Mutating a nanobody against a HEPN AbiU2-like protein

A lone tyrosine stands out among the aliphatic and charged residues of a mostly helical site on the target, a HEPN AbiU2-like domain-containing protein from Alphaproteobacteria. The binder is a nanobody (VHH) whose recognition loops are CDR1, CDR2 and CDR3.

Target sequence: MSESYPLTFNDEDLRLYEKLDAAARDLHDSMAYGAFIMKKGWKAKPWSRGSIYLQQSAFVTSMIVSYVRAFSTSFGWPKLPPAYVDAFDETEKALHERIVTQRNQLYAHTDSVSYPVKPWASEIHSDIIQFRVLELPYDDILKLAEMCRKIVHLCKVDQKAIKDRYL

Starting nanobody: QLQLVESGGGLVQAGGSLRLSCTASGSTARMGWFRQGPGKEREFVASIYVDFGITYYVDSVKGRFTISRDNAKNTLYLQMNSLKSEDTAVYYCAASTLVILTGFEHWGKGTRVTVSS

Backbone model:
Amino acid sequence: MSESYPLTFNDEDLRLYEKLDAAARDLHDSMAYGAFIMKKGWKAKPWSRGSIYLQQSAFVTSMIVSYVRAFSTSFGWPKLPPAYVDAFDETEKALHERIVTQRNQLYAHTDSVSYPVKPWASEIHSDIIQFRVLELPYDDILKLAEMCRKIVHLCKVDQKAIKDRYL
Amino acid sequence: QLQLVESGGGLVQAGGSLRLSCTASGSTARMGWFRQGPGKEREFVASIYVDFGITYYVDSVKGRFTISRDNAKNTLYLQMNSLKSEDTAVYYCAASTLVILTGFEHWGKGTRVTVSS
Repeated sequence: MSESYPLTFNDEDLRLYEKLDAAARDLHDSMAYGAFIMKKGWKAKPWSRGSIYLQQSAFVTSMIVSYVRAFSTSFGWPKLPPAYVDAFDETEKALHERIVTQRNQLYAHTDSVSYPVKPWASEIHSDIIQFRVLELPYDDILKLAEMCRKIVHLCKVDQKAIKDRYL
Repeated sequence: QLQLVESGGGLVQAGGSLRLSCTASGSTARMGWFRQGPGKEREFVASIYVDFGITYYVDSVKGRFTISRDNAKNTLYLQMNSLKSEDTAVYYCAASTLVILTGFEHWGKGTRVTVSS
């Protein structure tokens, strides 16, 4: 009969293990949203009839947000340090940076590059704001899934190395 | 406790070559070389990810230095070609046991490289 038993990590190793687990879950979620988009075959445009563009946009946003959450700061520290991005080749690094930028611009209302405000001098004047639409081609969704798998692998390797300290 | 032992340092004329070695006593996730010249701060030279073999170099050594690893022997190498007098330093092997750690937490004692003009 095989027995399983709890391992008691010291505080630092437990924190690292939990960060790795949370990041891996975020990346799995991103892959799942991407896979769902691909399964549905969504290629809707903003002017498409019905709610398909809205559904597509929600899943693309969720895919991007989940991905970036693995690397984003929480309480001043990222879950995964930049060293994990070092595993990427140049095209993967470029996509990573584009996705991070896209996610940050969703929440940065004062980013004049993405959301320019053009003051207007008149009594009936209102400022004009340009909105950015999130889109990711299917080839990039596939590349993102491969990138997610690479980072999840690294997370699992680190988790195993932590466990081995206690076996 | 992870131990790192460097070897291969010595005296060499400018334009010459040396190969440094570093043997690790246990598993590593990242390994690298740093150097410290006389009266200077320790500086990064090169690093490698054990799992992928992906490498990084400081600009001043690109094309001249090659970092590599023999996984079976837990041994890190630095092949230094076209050596210059400014490469004179004590070279330190460094390692991290986890990719999630941002720095290198294990260090060797260093091996001296002297490049004469």

All structures and outcomes here are computed, with each verdict coming from a prediction model's score for the interface rather than from an experiment. Each candidate is made from the incumbent, the best design so far, and compared with it. Mutations are always in the binder, and numbering runs sequentially along each chain, not by an antibody scheme.

1. What follows from p.Arg30Leu in CDR1, p.Tyr49Lys in CDR2 and p.Thr102Asn in CDR3? Result: Predicted binding is weaker. A positive charge leaves CDR1, another replaces a ring in CDR2, and a hydroxyl gives way to an amide. Neither the starting design nor this candidate is placed reliably on the target, so contacts cannot explain the decline.

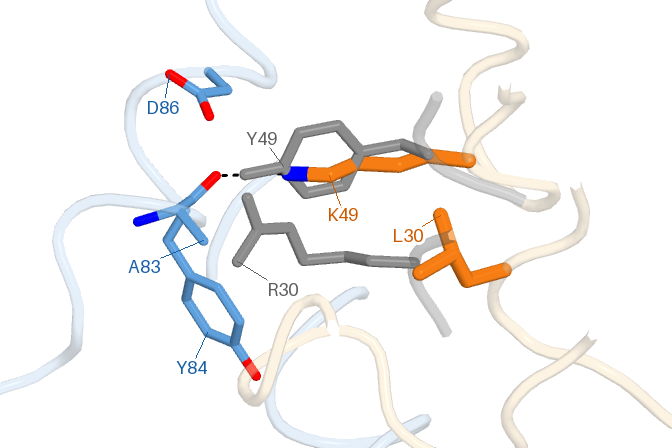
The mutations p.Tyr49Lys and p.Arg30Leu are shown with old side chains in gray, new ones in orange, and target Ala83, Tyr84 and Asp86 in blue. Only one of the repeated predictions is pictured each time, with dashes for its possible hydrogen bonds; the discussion ignores those that don't recur across predictions.

2. How does the nanobody fare with p.Thr97Asp, p.Ile100Leu and p.Leu101His, all in CDR3? Result: It is a poorer predicted binder. The loop becomes more polar at 97 and 101, while 100 changes only its branching. With the pose still uncertain, the cause is unknown.

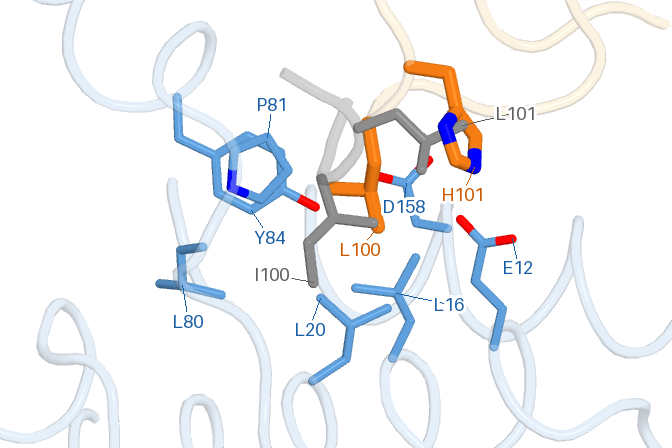
Here p.Ile100Leu and p.Leu101His appear with target residues including Leu16, Leu20, Pro81 and Tyr84.

3. What is the effect of combining p.Tyr49Lys with p.Val99Asn and p.Ile100Glu? Result: Predicted affinity decreases. Two hydrophobic CDR3 side chains become polar or charged, which generally makes burial more costly, but there is no dependable pose against which to check that idea.

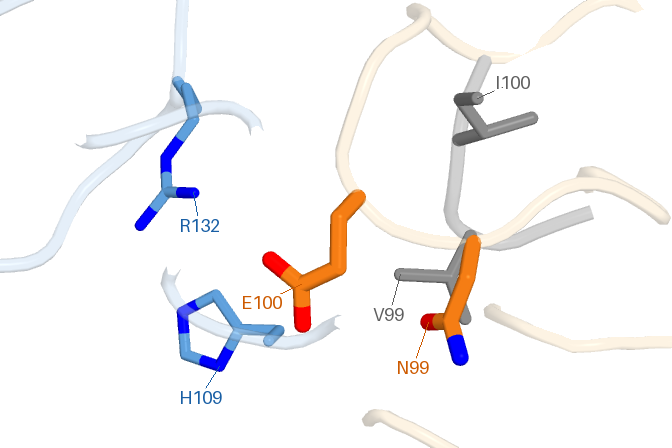
With the old binder laid onto the new pose, p.Ile100Glu and p.Val99Asn are drawn beside target His109 and Arg132.

4. Where do p.Tyr56Ile, just past CDR2, and the CDR3 pair p.Ile100Phe and p.Thr102Glu leave the design? Result: It is inferior by the score. One aromatic ring is removed, and CDR3 gains both a ring and an acid. Their partners on the target remain unresolved.

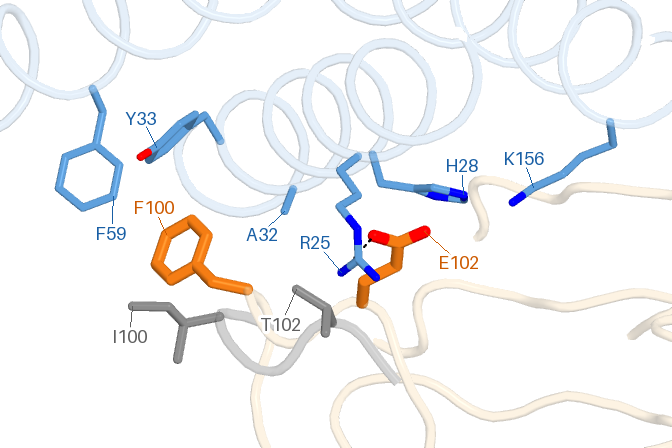
Target residues including Arg25, His28, Tyr33 and Phe59 accompany p.Ile100Phe and p.Thr102Glu, with the old binder overlaid on the new pose.

5. What happens with p.Tyr49Asn, p.Leu98Lys and p.Val99His? Result: The candidate is predicted to bind worse. All three mutations raise polarity, so lost hydrophobic surface may matter, although no trustworthy contacts support this.

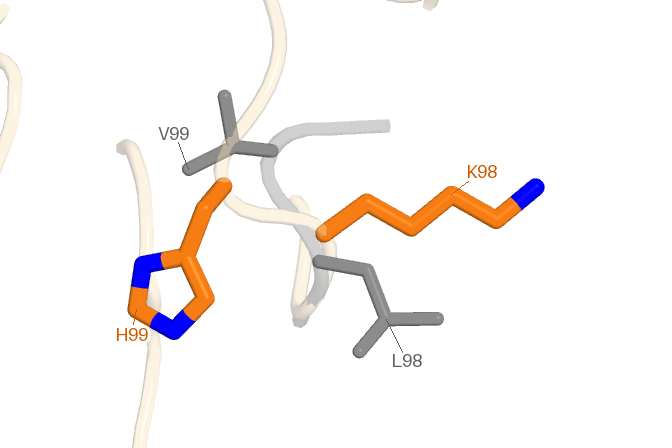
The old binder is laid onto the new pose to show p.Val99His and p.Leu98Lys, with no target residue close enough to draw.

6. How does rearranging the aromatics through p.Phe52Val, p.Tyr56Phe and p.Val99Tyr affect the prediction? Result: Predicted binding is weaker. Position 52 loses its ring, 56 loses its hydroxyl and 99 grows much bulkier. The placement is too doubtful to suggest which matters.

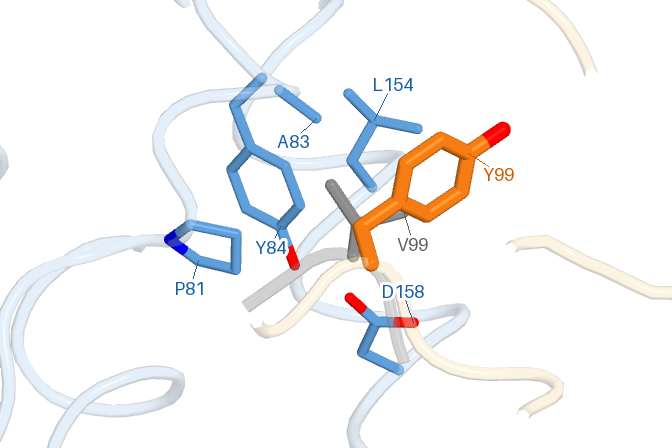
This view shows p.Val99Tyr with target Pro81, Ala83, Tyr84, Leu154 and Asp158.

7. What do p.Tyr49His, p.Asp51Tyr and p.Tyr56Thr do in and around CDR2? Result: Predicted affinity is about unchanged, and the starting design remains the incumbent. Two tyrosines go and a new one replaces an acid, without settling the pose. The mutations could each be neutral, or their effects could cancel.

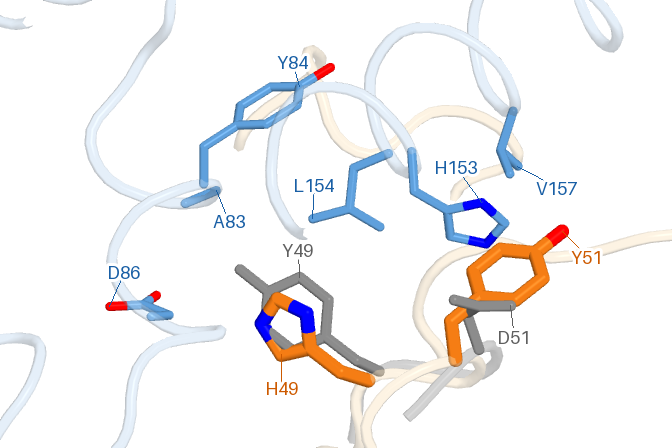
The pair p.Tyr49His and p.Asp51Tyr is drawn with target residues including Ala83, Asp86, His153 and Val157.

8. How does a candidate carrying p.Tyr49Met, p.Phe52Trp and p.Ile100Tyr compare? Result: By the score, it is inferior. A flexible chain at 49 and larger aromatic side chains at 52 and 100 yield no well-defined complex, so the reason stays open.

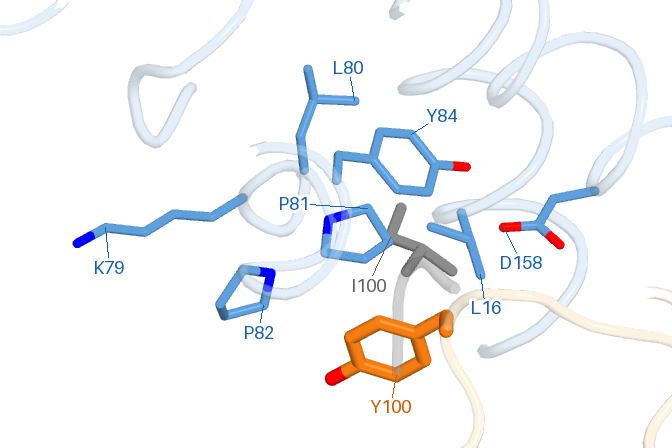
Target residues including Leu16, Leu80, Pro81 and Tyr84 are shown with p.Ile100Tyr.

9. What if p.Tyr49Met comes with p.Val99Trp and p.Ile100Val instead? Result: This is a poorer predicted binder than the incumbent. CDR3 gains bulk at 99 and loses a carbon at 100, but again there are no reliable contacts to interpret.

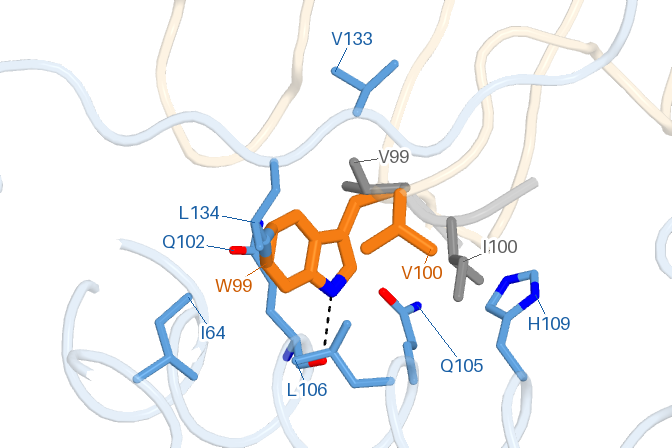
With the old binder superposed on the new pose, p.Ile100Val and p.Val99Trp appear with target residues including Ile64, Leu106 and His109.

10. What comes of p.Asp51Tyr, p.Thr97Ile and p.Thr102Asp? Result: Predicted affinity increases, and all three pass into a new incumbent. The nanobody now has a credible pose. Its Tyr51 rests against target Val157, while its Ile97 only grazes target Ala161 and Arg165. Binder Asp102 lies against target Pro81 and hydrogen-bonds to the backbone of target Ala83. That alanine is near the start of a helix, where exposed backbone NH groups often suit a carboxylate. This is a plausible source of the gain, though no mutation is isolated.

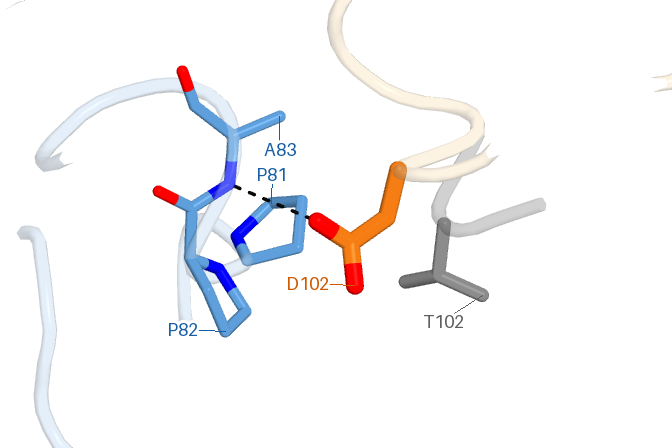
The mutation p.Thr102Asp is shown beside target Pro81, Pro82 and Ala83.

11. How does this incumbent respond to p.Phe52Glu, p.Tyr56Asn and p.Asp102Val? Result: Predicted binding is far weaker, and the pose becomes uncertain. In the incumbent, Phe52 nestles against target Lys150, His153 and Leu154, and binder Tyr56 just brushes target Lys93. Glutamate lacks the broad nonpolar face of phenylalanine, and a valine side chain cannot hydrogen-bond to target Ala83. Either loss could contribute.

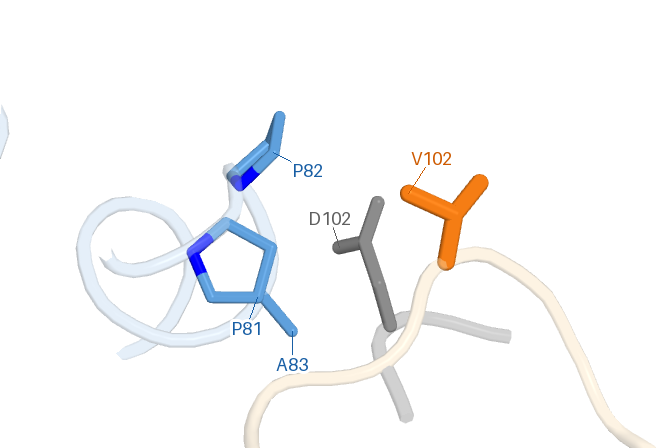
The candidate is laid onto the earlier pose to show p.Asp102Val with target Pro81, Pro82 and Ala83.

12. What is the outcome of p.Tyr49Trp, p.Tyr51Asp and p.Ile100Thr? Result: The candidate is predicted to bind much worse and has no reliable placement. The incumbent's Ile100 sits among target Leu16, Lys19, Leu20, Pro81 and Tyr84, with its backbone hydrogen-bonded to target Tyr84 and Asp158. The smaller, polar threonine probably suits that largely hydrophobic patch less well. Binder Tyr49 contacts target Ala83 and Ala87 and bonds to the former's backbone, an arrangement tryptophan may not reproduce. The ring against target Val157 also goes, so the causes cannot be separated.

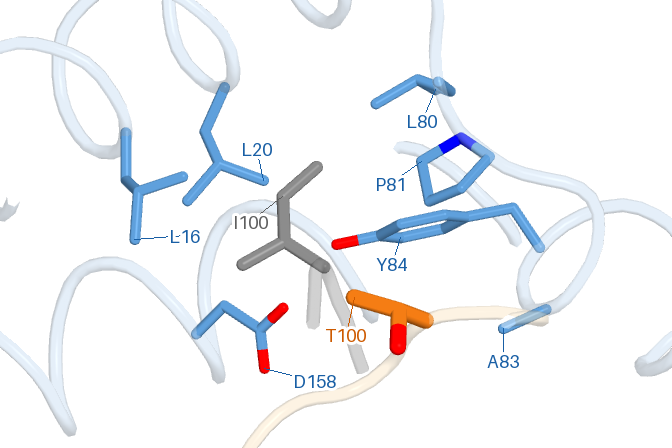
With the candidate laid onto the earlier pose, p.Ile100Thr appears among target residues including Leu16, Leu20, Tyr84 and Asp158.

13. What if p.Tyr51Asp is joined by p.Ile54Thr and p.Leu98Met? Result: This candidate is far superior by the score and becomes the incumbent. Binder position 51 trades its contact with target Val157 for packing and a hydrogen bond with target His153. Binder Thr54 keeps the contact isoleucine makes with target Ala87 and adds a hydrogen bond to its backbone. Binder Met98 touches target Asp158 and Ile162, as leucine does, and also reaches target Ala161, perhaps because its chain is longer and more flexible. The gain belongs to the trio, but it suggests that restoring Asp51 is not the main problem in candidate 12.

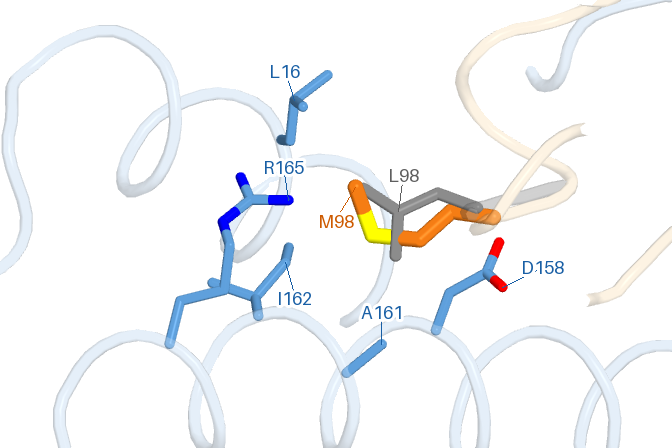
Target Leu16, Asp158, Ala161, Ile162 and Arg165 are drawn around p.Leu98Met.

14. How do p.Asp51Glu, p.Phe52Met and p.Met98Asn change matters? Result: Predicted affinity decreases sharply, and the pose is no longer dependable. Glutamate keeps the charge, but its extra carbon may misalign the bond to target His153. Methionine at 52 offers no ring to target Lys150, His153 and Leu154, and asparagine at 98 may be too short and polar for target Ala161 and Ile162.

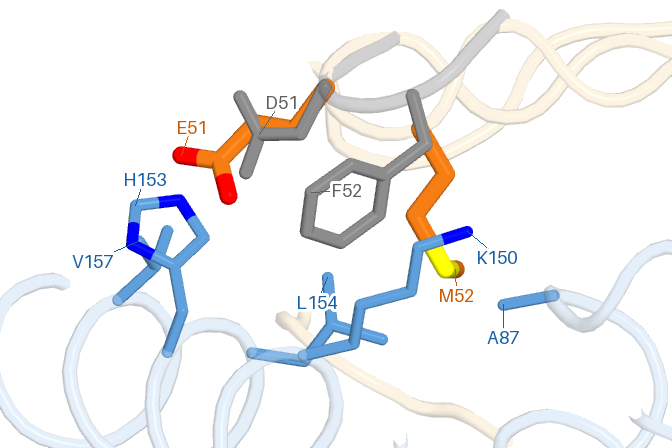
The candidate, overlaid on the earlier pose, shows p.Phe52Met and p.Asp51Glu with target residues including Lys150, His153 and Leu154.

15. What do p.Tyr49Leu, p.Phe52Tyr and p.Leu101Asp produce? Result: The candidate is a much poorer predicted binder. Its Leu49 still touches target Asp86 and Ala87 but loses both the packing and the hydrogen bond with target Ala83. Its Tyr52 keeps phenylalanine's partners and adds target Ala87. Its Asp101 has no stable partner, whereas leucine lightly touches target Leu16. Elsewhere, binder Arg30 gains a salt bridge to target Asp86, binder Thr54 shifts its packing and hydrogen bond from target Ala87 to Asp86, and binder Tyr56 loses its bond to that aspartate's backbone. CDR2 appears to slip, and the new contacts evidently do not compensate.

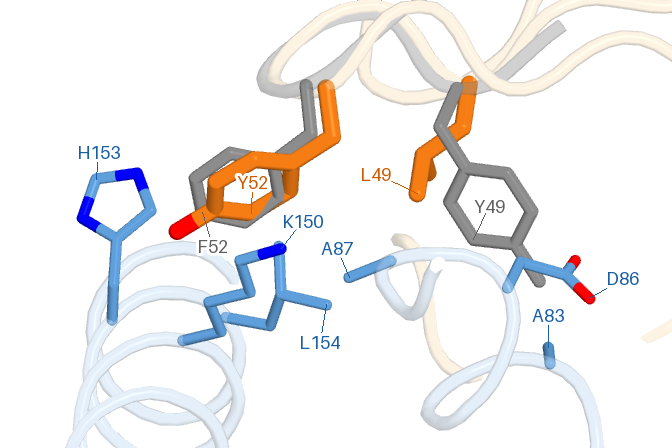
Here p.Phe52Tyr and p.Tyr49Leu are shown with target Ala83, Asp86, Ala87, Lys150, His153 and Leu154.

The best design overall is candidate 13, which is predicted to bind far better than the start, with moderate confidence in its modelled interface. It carries p.Ile54Thr, p.Thr97Ile, p.Leu98Met and p.Thr102Asp, while position 51 is back to its original aspartate.

Final nanobody: QLQLVESGGGLVQAGGSLRLSCTASGSTARMGWFRQGPGKEREFVASIYVDFGTTYYVDSVKGRFTISRDNAKNTLYLQMNSLKSEDTAVYYCAASIMVILDGFEHWGKGTRVTVSS

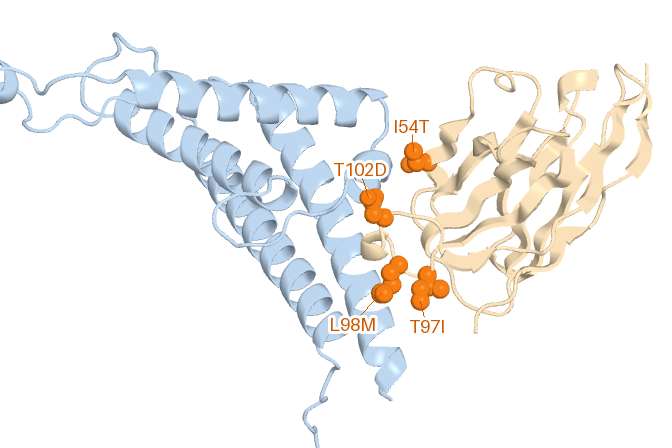
The whole final complex has the target in pale blue, the binder in pale orange and the side chains that differ from the start as orange spheres.

In CDR3, the predictions favor a hydrophobic stretch followed by a short acid. Binder Met98 meets target Ala161 and Ile162, binder Val99 meets target Ala83 and Tyr84, and binder Ile100 meets target Leu16, Leu20, Pro81 and Tyr84. The loop's backbone bonds to target Tyr84 and Asp158, and its Asp102 bonds to the backbone of target Ala83.

Around CDR2, they favor Phe52 against target Lys150, His153 and Leu154, with binder Asp51 bonded to that histidine. Binder Tyr49, Thr54 and Tyr56, all hydroxyl-bearing, bond to the target backbone at Ala83, Ala87 and Asp86, respectively.

The predictions disfavor candidates that make binder positions 98 to 100 polar or charged, put bulky aromatics at 99 or 100, replace Phe52, or exchange Asp102 for valine. Replacing binder Tyr49 never accompanies a gain. Because mutations always come in threes, these preferences are inferred from combinations.